User: What surface does this minibinder cover on its target, a cold-shock DNA-binding domain protein from the Terrabacteria group?

Target: MGRQNGTIKWYNFNKGYGFITREDETEIFVSYRSIEGNGYADLREGQKVSFDVETGQKGLEAVRVRVLD

Starting binder: SFPFVLPPNASREELLRLIREAIEILKKEPSYRNPGLVFADELEDSPNMSIEEVRELAKTVKKFYDSLMARLARLQ

A model of the two together, with the target as the first chain:
Amino acid sequence: MGRQNGTIKWYNFNKGYGFITREDETEIFVSYRSIEGNGYADLREGQKVSFDVETGQKGLEAVRVRVLD
Amino acid sequence: SFPFVLPPNASREELLRLIREAIEILKKEPSYRNPGLVFADELEDSPNMSIEEVRELAKTVKKFYDSLMARLARLQ
């Protein structure tokens, strides 16, 4: 799949995961391990991000996630 | 579906009931790592949540529930 844009919908800082709302209004899972650079500190609700989609063992998830301004 | 409304004076047990009902509906999405499964795990991992913590979880779950209901309404 190609690169997509989305917005952080919810993020659990204690456990290091959350969901991105995609342009088609579905949600996709994101782990802190998949966030590039120091962007994981900025994963508040409403933060714009770009990402790729991969199929992991537990289904689709966002990878190579970058915070956008 | 059910009306997911958060009364300002809801008890801890009433909030938990609303959360659990919404989670069961959210789980009906396809077998990807969906919000229903994630929030079920969140609830199981924190059995001793205060009423304030339960209220915050209810607000979060409601955001996902309302989004799902809006998407399903568009398919009709």

Model: It covers a sheet with an aromatic patch, the target's Trp10, Tyr17 and Phe19, bordered by Lys9, Lys15, Glu25, Glu27 and Glu45. The binder's second and third helices lie across it. All the structures and binding outcomes here are predicted, and none is measured.

User: What does S67D do to the binder?

Model: Ser67, in helix 3, hydrogen-bonds to the target's Lys9. The mutation is predicted to weaken binding greatly. No reliable complex emerges, so the cause is uncertain, but the target's nearby Glu27 may repel aspartate.

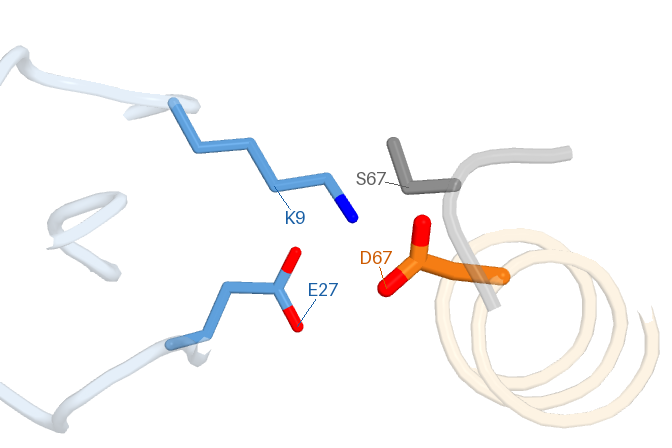
S67D beside the target's Lys9 and Glu27, with the old side chain gray, the new one orange and target residues blue. Only one of the repeated predictions is pictured each time, with dashes for its possible hydrogen bonds; the text counts only contacts that most of the models share.

User: And F39E, in helix 2?

Model: Phe39 has no consistent contact with the target. By the score, this variant is far inferior, and its placement is uncertain. Contacts don't explain that, though a charge might disturb the binder's own packing.

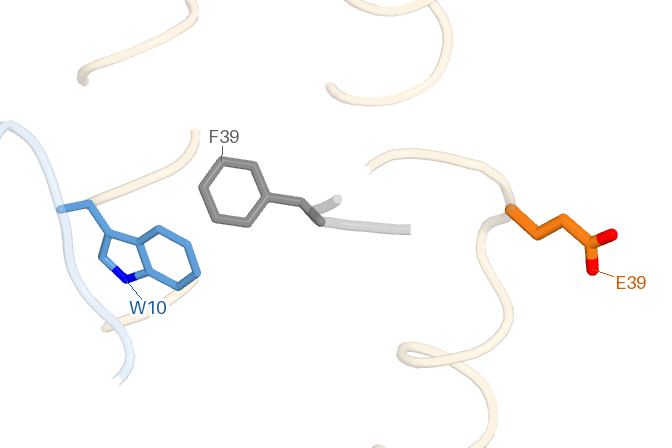
F39E overlaid on the earlier pose, near the target's Trp10.

User: What about S31A?

Model: Ser31 sits in a binder loop, making no lasting target contact. Alanine is predicted to strengthen binding, so S31A enters the parent sequence. Ala31 rests against the target's Thr26 and forms a backbone-to-backbone hydrogen bond with Glu27, suggesting that it lets the loop settle along the strand. Meanwhile, the binder's Arg71 trades its Glu27 salt bridge and earlier Glu25 contacts for a salt bridge to Glu25.

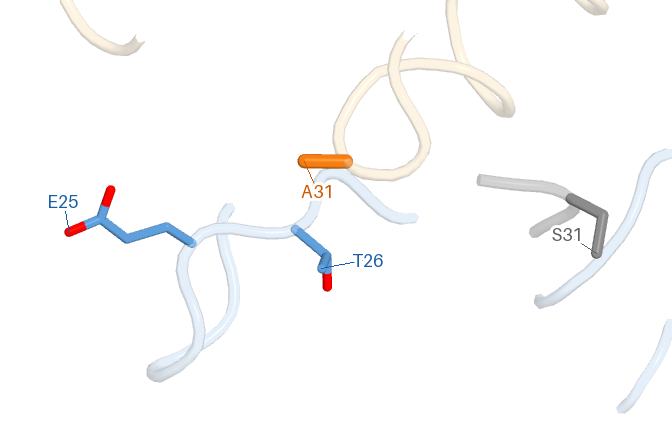
S31A with the old binder overlaid on the new pose, beside the target's Glu25 and Thr26.

User: How does R71N fare?

Model: It replaces that helix 3 arginine, paired with the target's Glu25. Predicted binding weakens sharply, leaving no dependable pose. Short, neutral asparagine probably cannot stand in for the salt bridge.

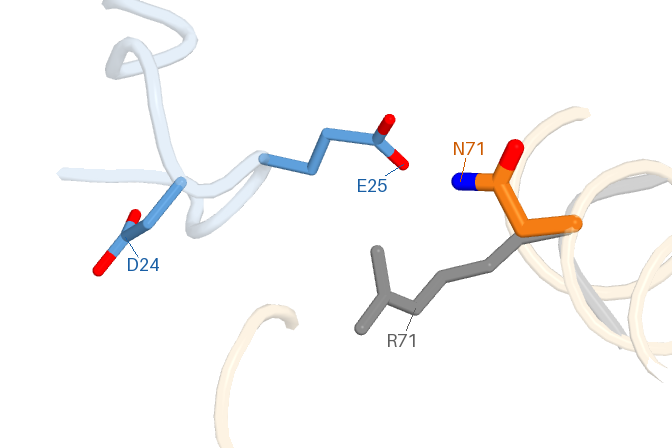
R71N overlaid on the earlier pose, near the target's Asp24 and Glu25.

User: What happens with P35V?

Model: Pro35, in helix 2, lies against the target's Phe19 and Glu27. Valine is inferior by the score. It keeps both partners, while the binder's Val38 gains contact with the target's Phe29, and Phe39 with Trp10, so the contacts don't account for the decline.

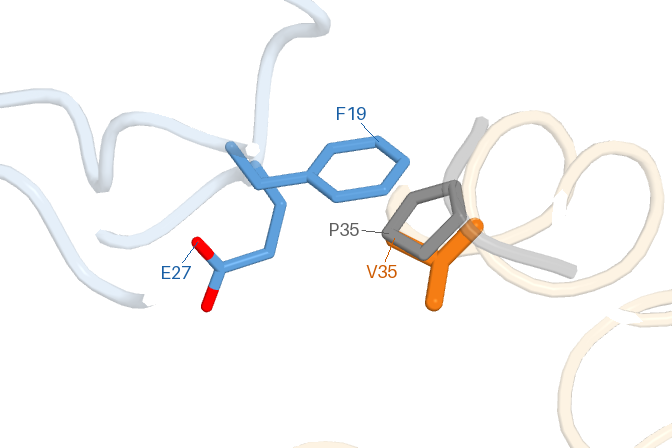
P35V beside the target's Phe19 and Glu27.

User: And S67P?

Model: Ser67 still hydrogen-bonds to the target's Lys9. This variant is predicted to bind much more weakly and cannot be placed reliably. Proline may distort the helix, but the similar result with aspartate suggests that serine's small hydroxyl itself suits this spot.

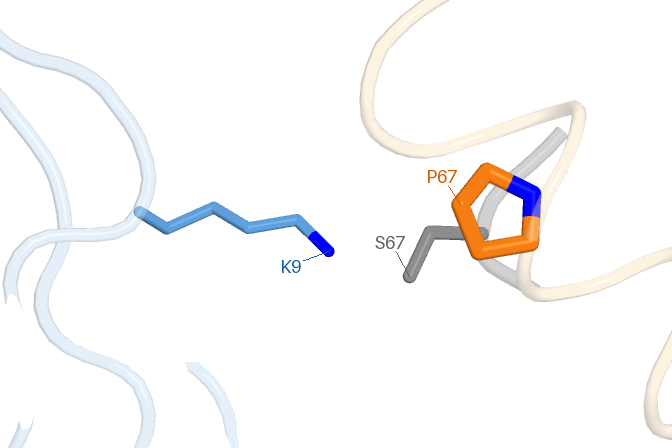
S67P overlaid on the earlier pose, near the target's Lys9.

User: What does Y32N do?

Model: Tyr32, in the binder's loop, leans on the target's Glu27. The score rates asparagine far inferior. The binder shifts, and Asn32 meets the target's Gly59. Ala31 loses its strand contacts, and the binder's Asn34 loses its hydrogen bond to the target's Leu60 backbone. The ring probably holds the loop in register.

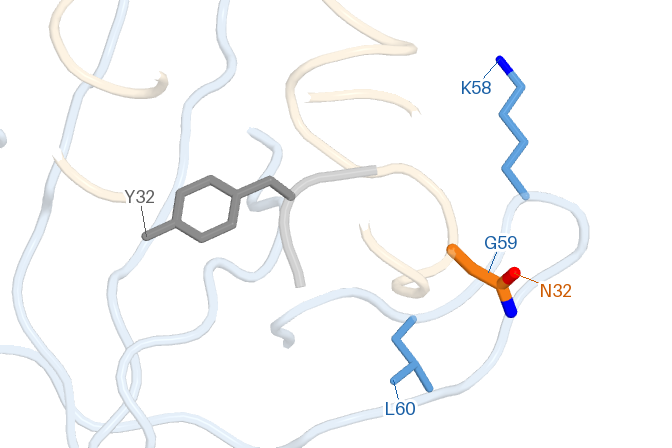
Y32N with the old binder overlaid on the new pose, near the target's Lys58, Gly59 and Leu60.

User: How about E42W?

Model: Glu42, in helix 2, touches the target's Lys15 and Tyr17, with a salt bridge to the first and a hydrogen bond to the second. Tryptophan is predicted to strengthen binding, and E42W joins S31A in the parent sequence. Trp42 lies against the target's Trp10 and Lys15, while the binder's Asn34, Val38 and Phe39 gain contacts with Phe19, Phe29 and Trp10, respectively. Covering more aromatic surface apparently outweighs the lost polar bonds.

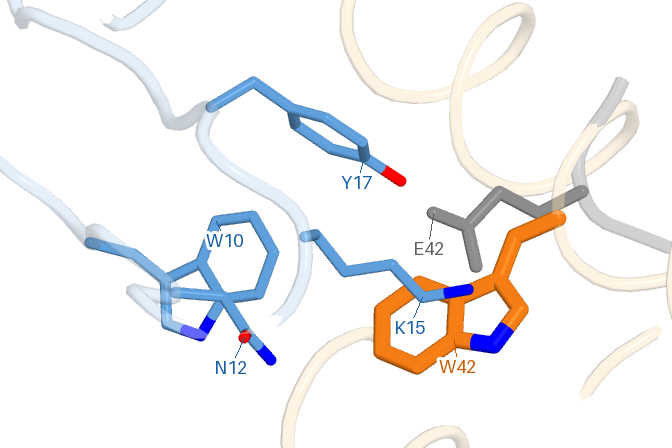
E42W among the target's Trp10, Asn12, Lys15 and Tyr17.

User: And R74L?

Model: Arg74, in helix 3, also forms a salt bridge with the target's Glu25. Leucine is far inferior by the score. It finds no stable partner, presumably because a hydrocarbon offers this acidic edge little.

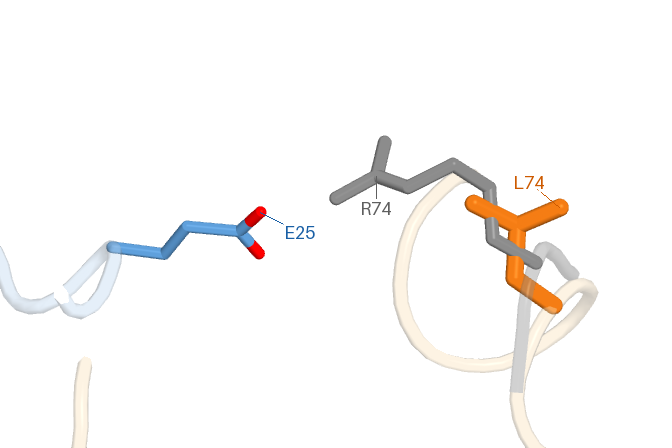
R74L near the target's Glu25.

User: What comes of S46M?

Model: Ser46, in helix 2, only grazes the target's Lys15. Methionine is predicted to weaken binding substantially, and no clear docking position emerges. Crowding is possible, but that faint contact doesn't explain the result.

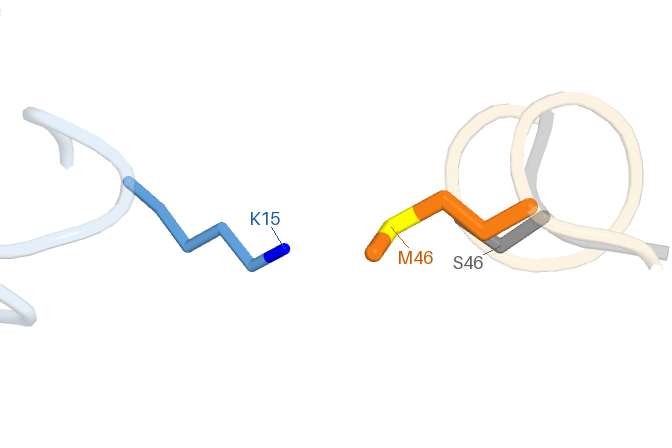
S46M near the target's Lys15.

User: What about R71G?

Model: Arg71 pairs with the target's Glu25. With glycine, the design is far inferior by the score and lacks a trustworthy pose. Glycine may loosen the helix, but what it shares with asparagine is the loss of a long, positive side chain.

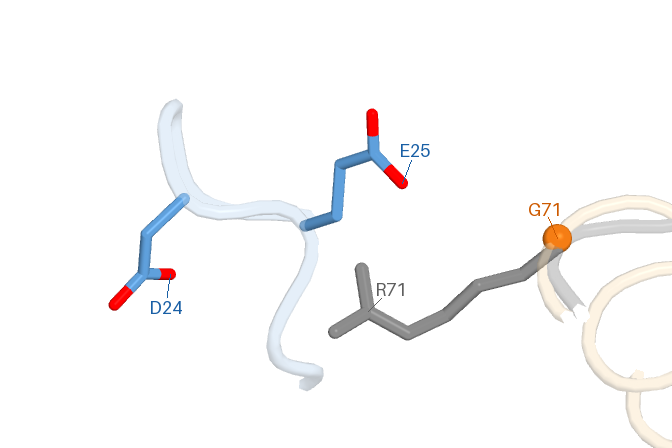
R71G overlaid on the earlier pose, near the target's Asp24 and Glu25.

User: And R74N?

Model: This replaces the other arginine paired with the target's Glu25. Much weaker binding is predicted. Asn74 makes no persistent contact. The binder's Asn34 leaves the target's Phe19 and bonds to the Lys58 backbone, and Arg71 adds a bond to the Glu25 backbone. Taken with leucine, this suggests that position 74 needs charge and reach, beyond mere polarity.

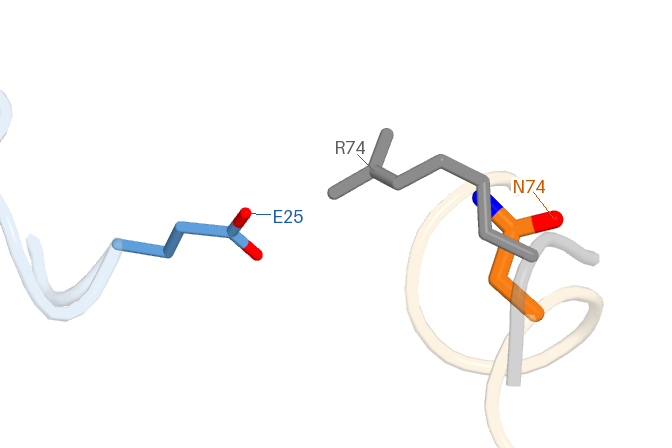
R74N near the target's Glu25.

User: How does D41Q compare?

Model: Asp41, in helix 2, forms a salt bridge with the target's Lys58. By the score, glutamine is far inferior. It only brushes Lys58, and the binder's Val38 loses the target's Phe29. The charge pair likely anchors this side of the helix.

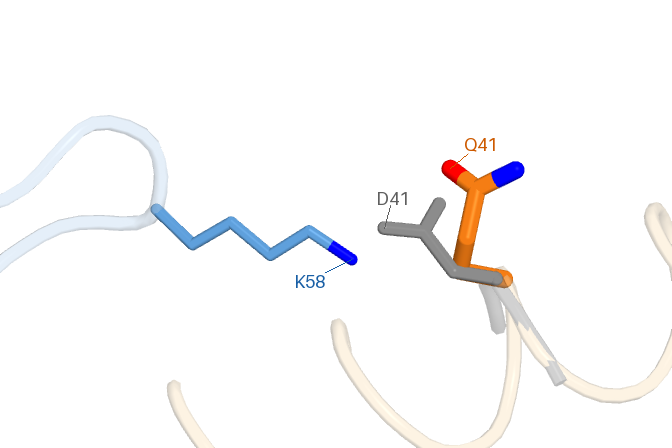
D41Q beside the target's Lys58.

User: What does K63Q do?

Model: Lys63, in helix 3, lies along the target's Lys9 and Trp10 and forms a salt bridge with Glu45. The mutation is predicted to weaken binding severely, leaving the complex uncertain. Lysine probably serves twice here, packing with its hydrocarbon stem and pairing with its charged tip.

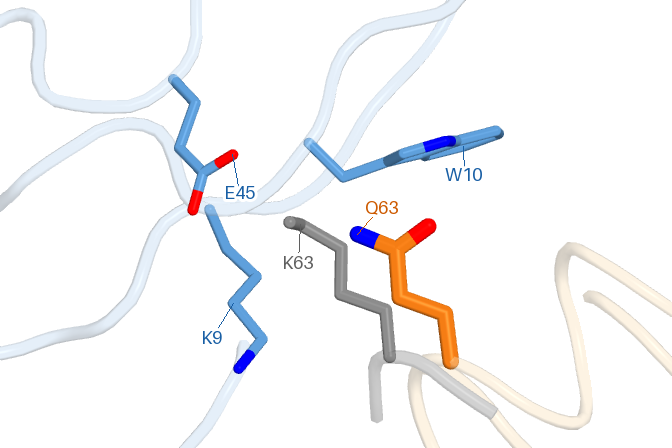
K63Q among the target's Lys9, Trp10 and Glu45.

User: And N34Q?

Model: Asn34, in helix 2, touches the target's Phe19 and hydrogen-bonds to the Leu60 backbone. Predicted binding is essentially unchanged, so the parent sequence keeps asparagine. Gln34 retains both contacts and adds a bond to the target's Lys58 backbone, a gain perhaps offset by ordering a longer side chain.

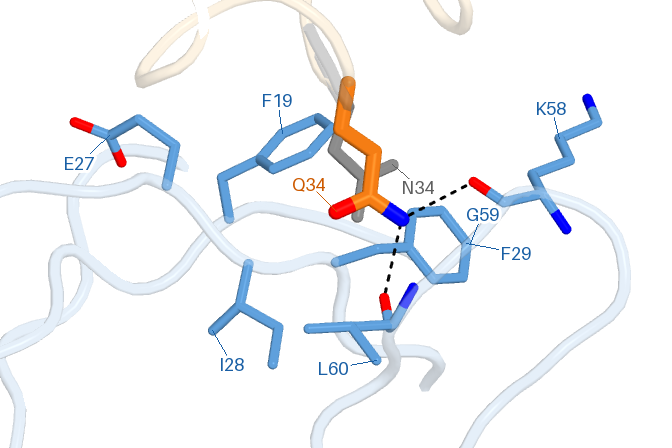
N34Q among target residues including Phe19, Lys58 and Leu60.

User: What about V38Y?

Model: Val38, in helix 2, sits against the target's Tyr17, Phe19 and Phe29. Tyrosine is superior by the score and is carried into the parent sequence. It keeps Phe19 and Phe29 and exchanges Tyr17 for Lys58, which the binder's Leu37 now touches too. The binder's Asn34 leaves Phe19 and adds hydrogen bonds to the Phe29 and Lys58 backbones. The larger ring seems to link the aromatic patch with the Lys58 loop.

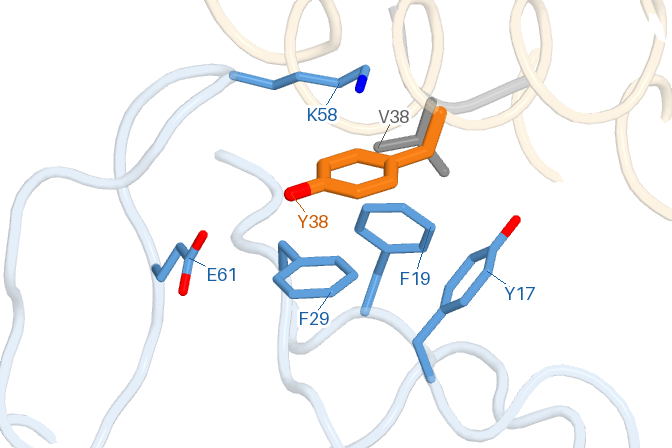
V38Y among the target's Tyr17, Phe19, Phe29, Lys58 and Glu61.

User: Which design is best overall?

Model: S31A+E42W+V38Y is far superior to the start by the score, and its interface is predicted with confidence.

Its sequence is: SFPFVLPPNASREELLRLIREAIEILKKEPAYRNPGLYFADWLEDSPNMSIEEVRELAKTVKKFYDSLMARLARLQ

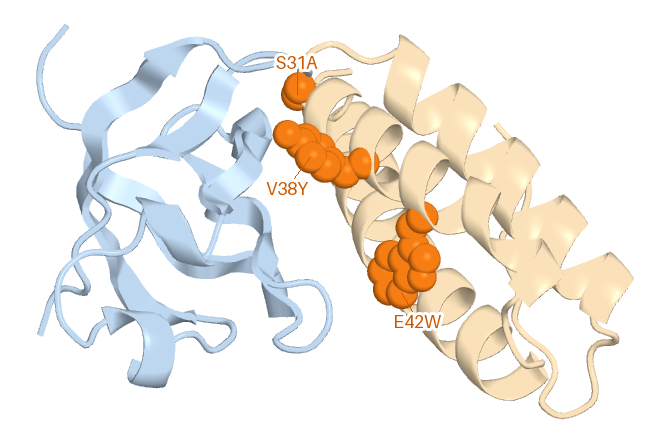
The whole final complex, with the target pale blue, the binder pale orange and the side chains of S31A+E42W+V38Y as orange spheres.

User: What does this target want from a binder?

Model: The predictions favor a largely aromatic center, with the binder's Pro35, Tyr38, Phe39, Trp42 and Phe64 covering the target's Trp10, Phe19 and Phe29, although Phe64 is never varied. Beside it, they favor a small Ala31 and an aromatic Tyr32 against the target's Glu27 strand, a side-chain amide at binder position 34 for bonding to backbone, and serine at 67 facing the target's Lys9.

Around the rim, they favor complementary charges: the binder's Asp41 for the target's Lys58, Lys63 for Glu45, and both Arg71 and Arg74 for Glu25. They disfavor neutralizing any of those binder charges, as well as asparagine at 32, valine at 35, glutamate at 39, methionine at 46, and aspartate or proline at 67.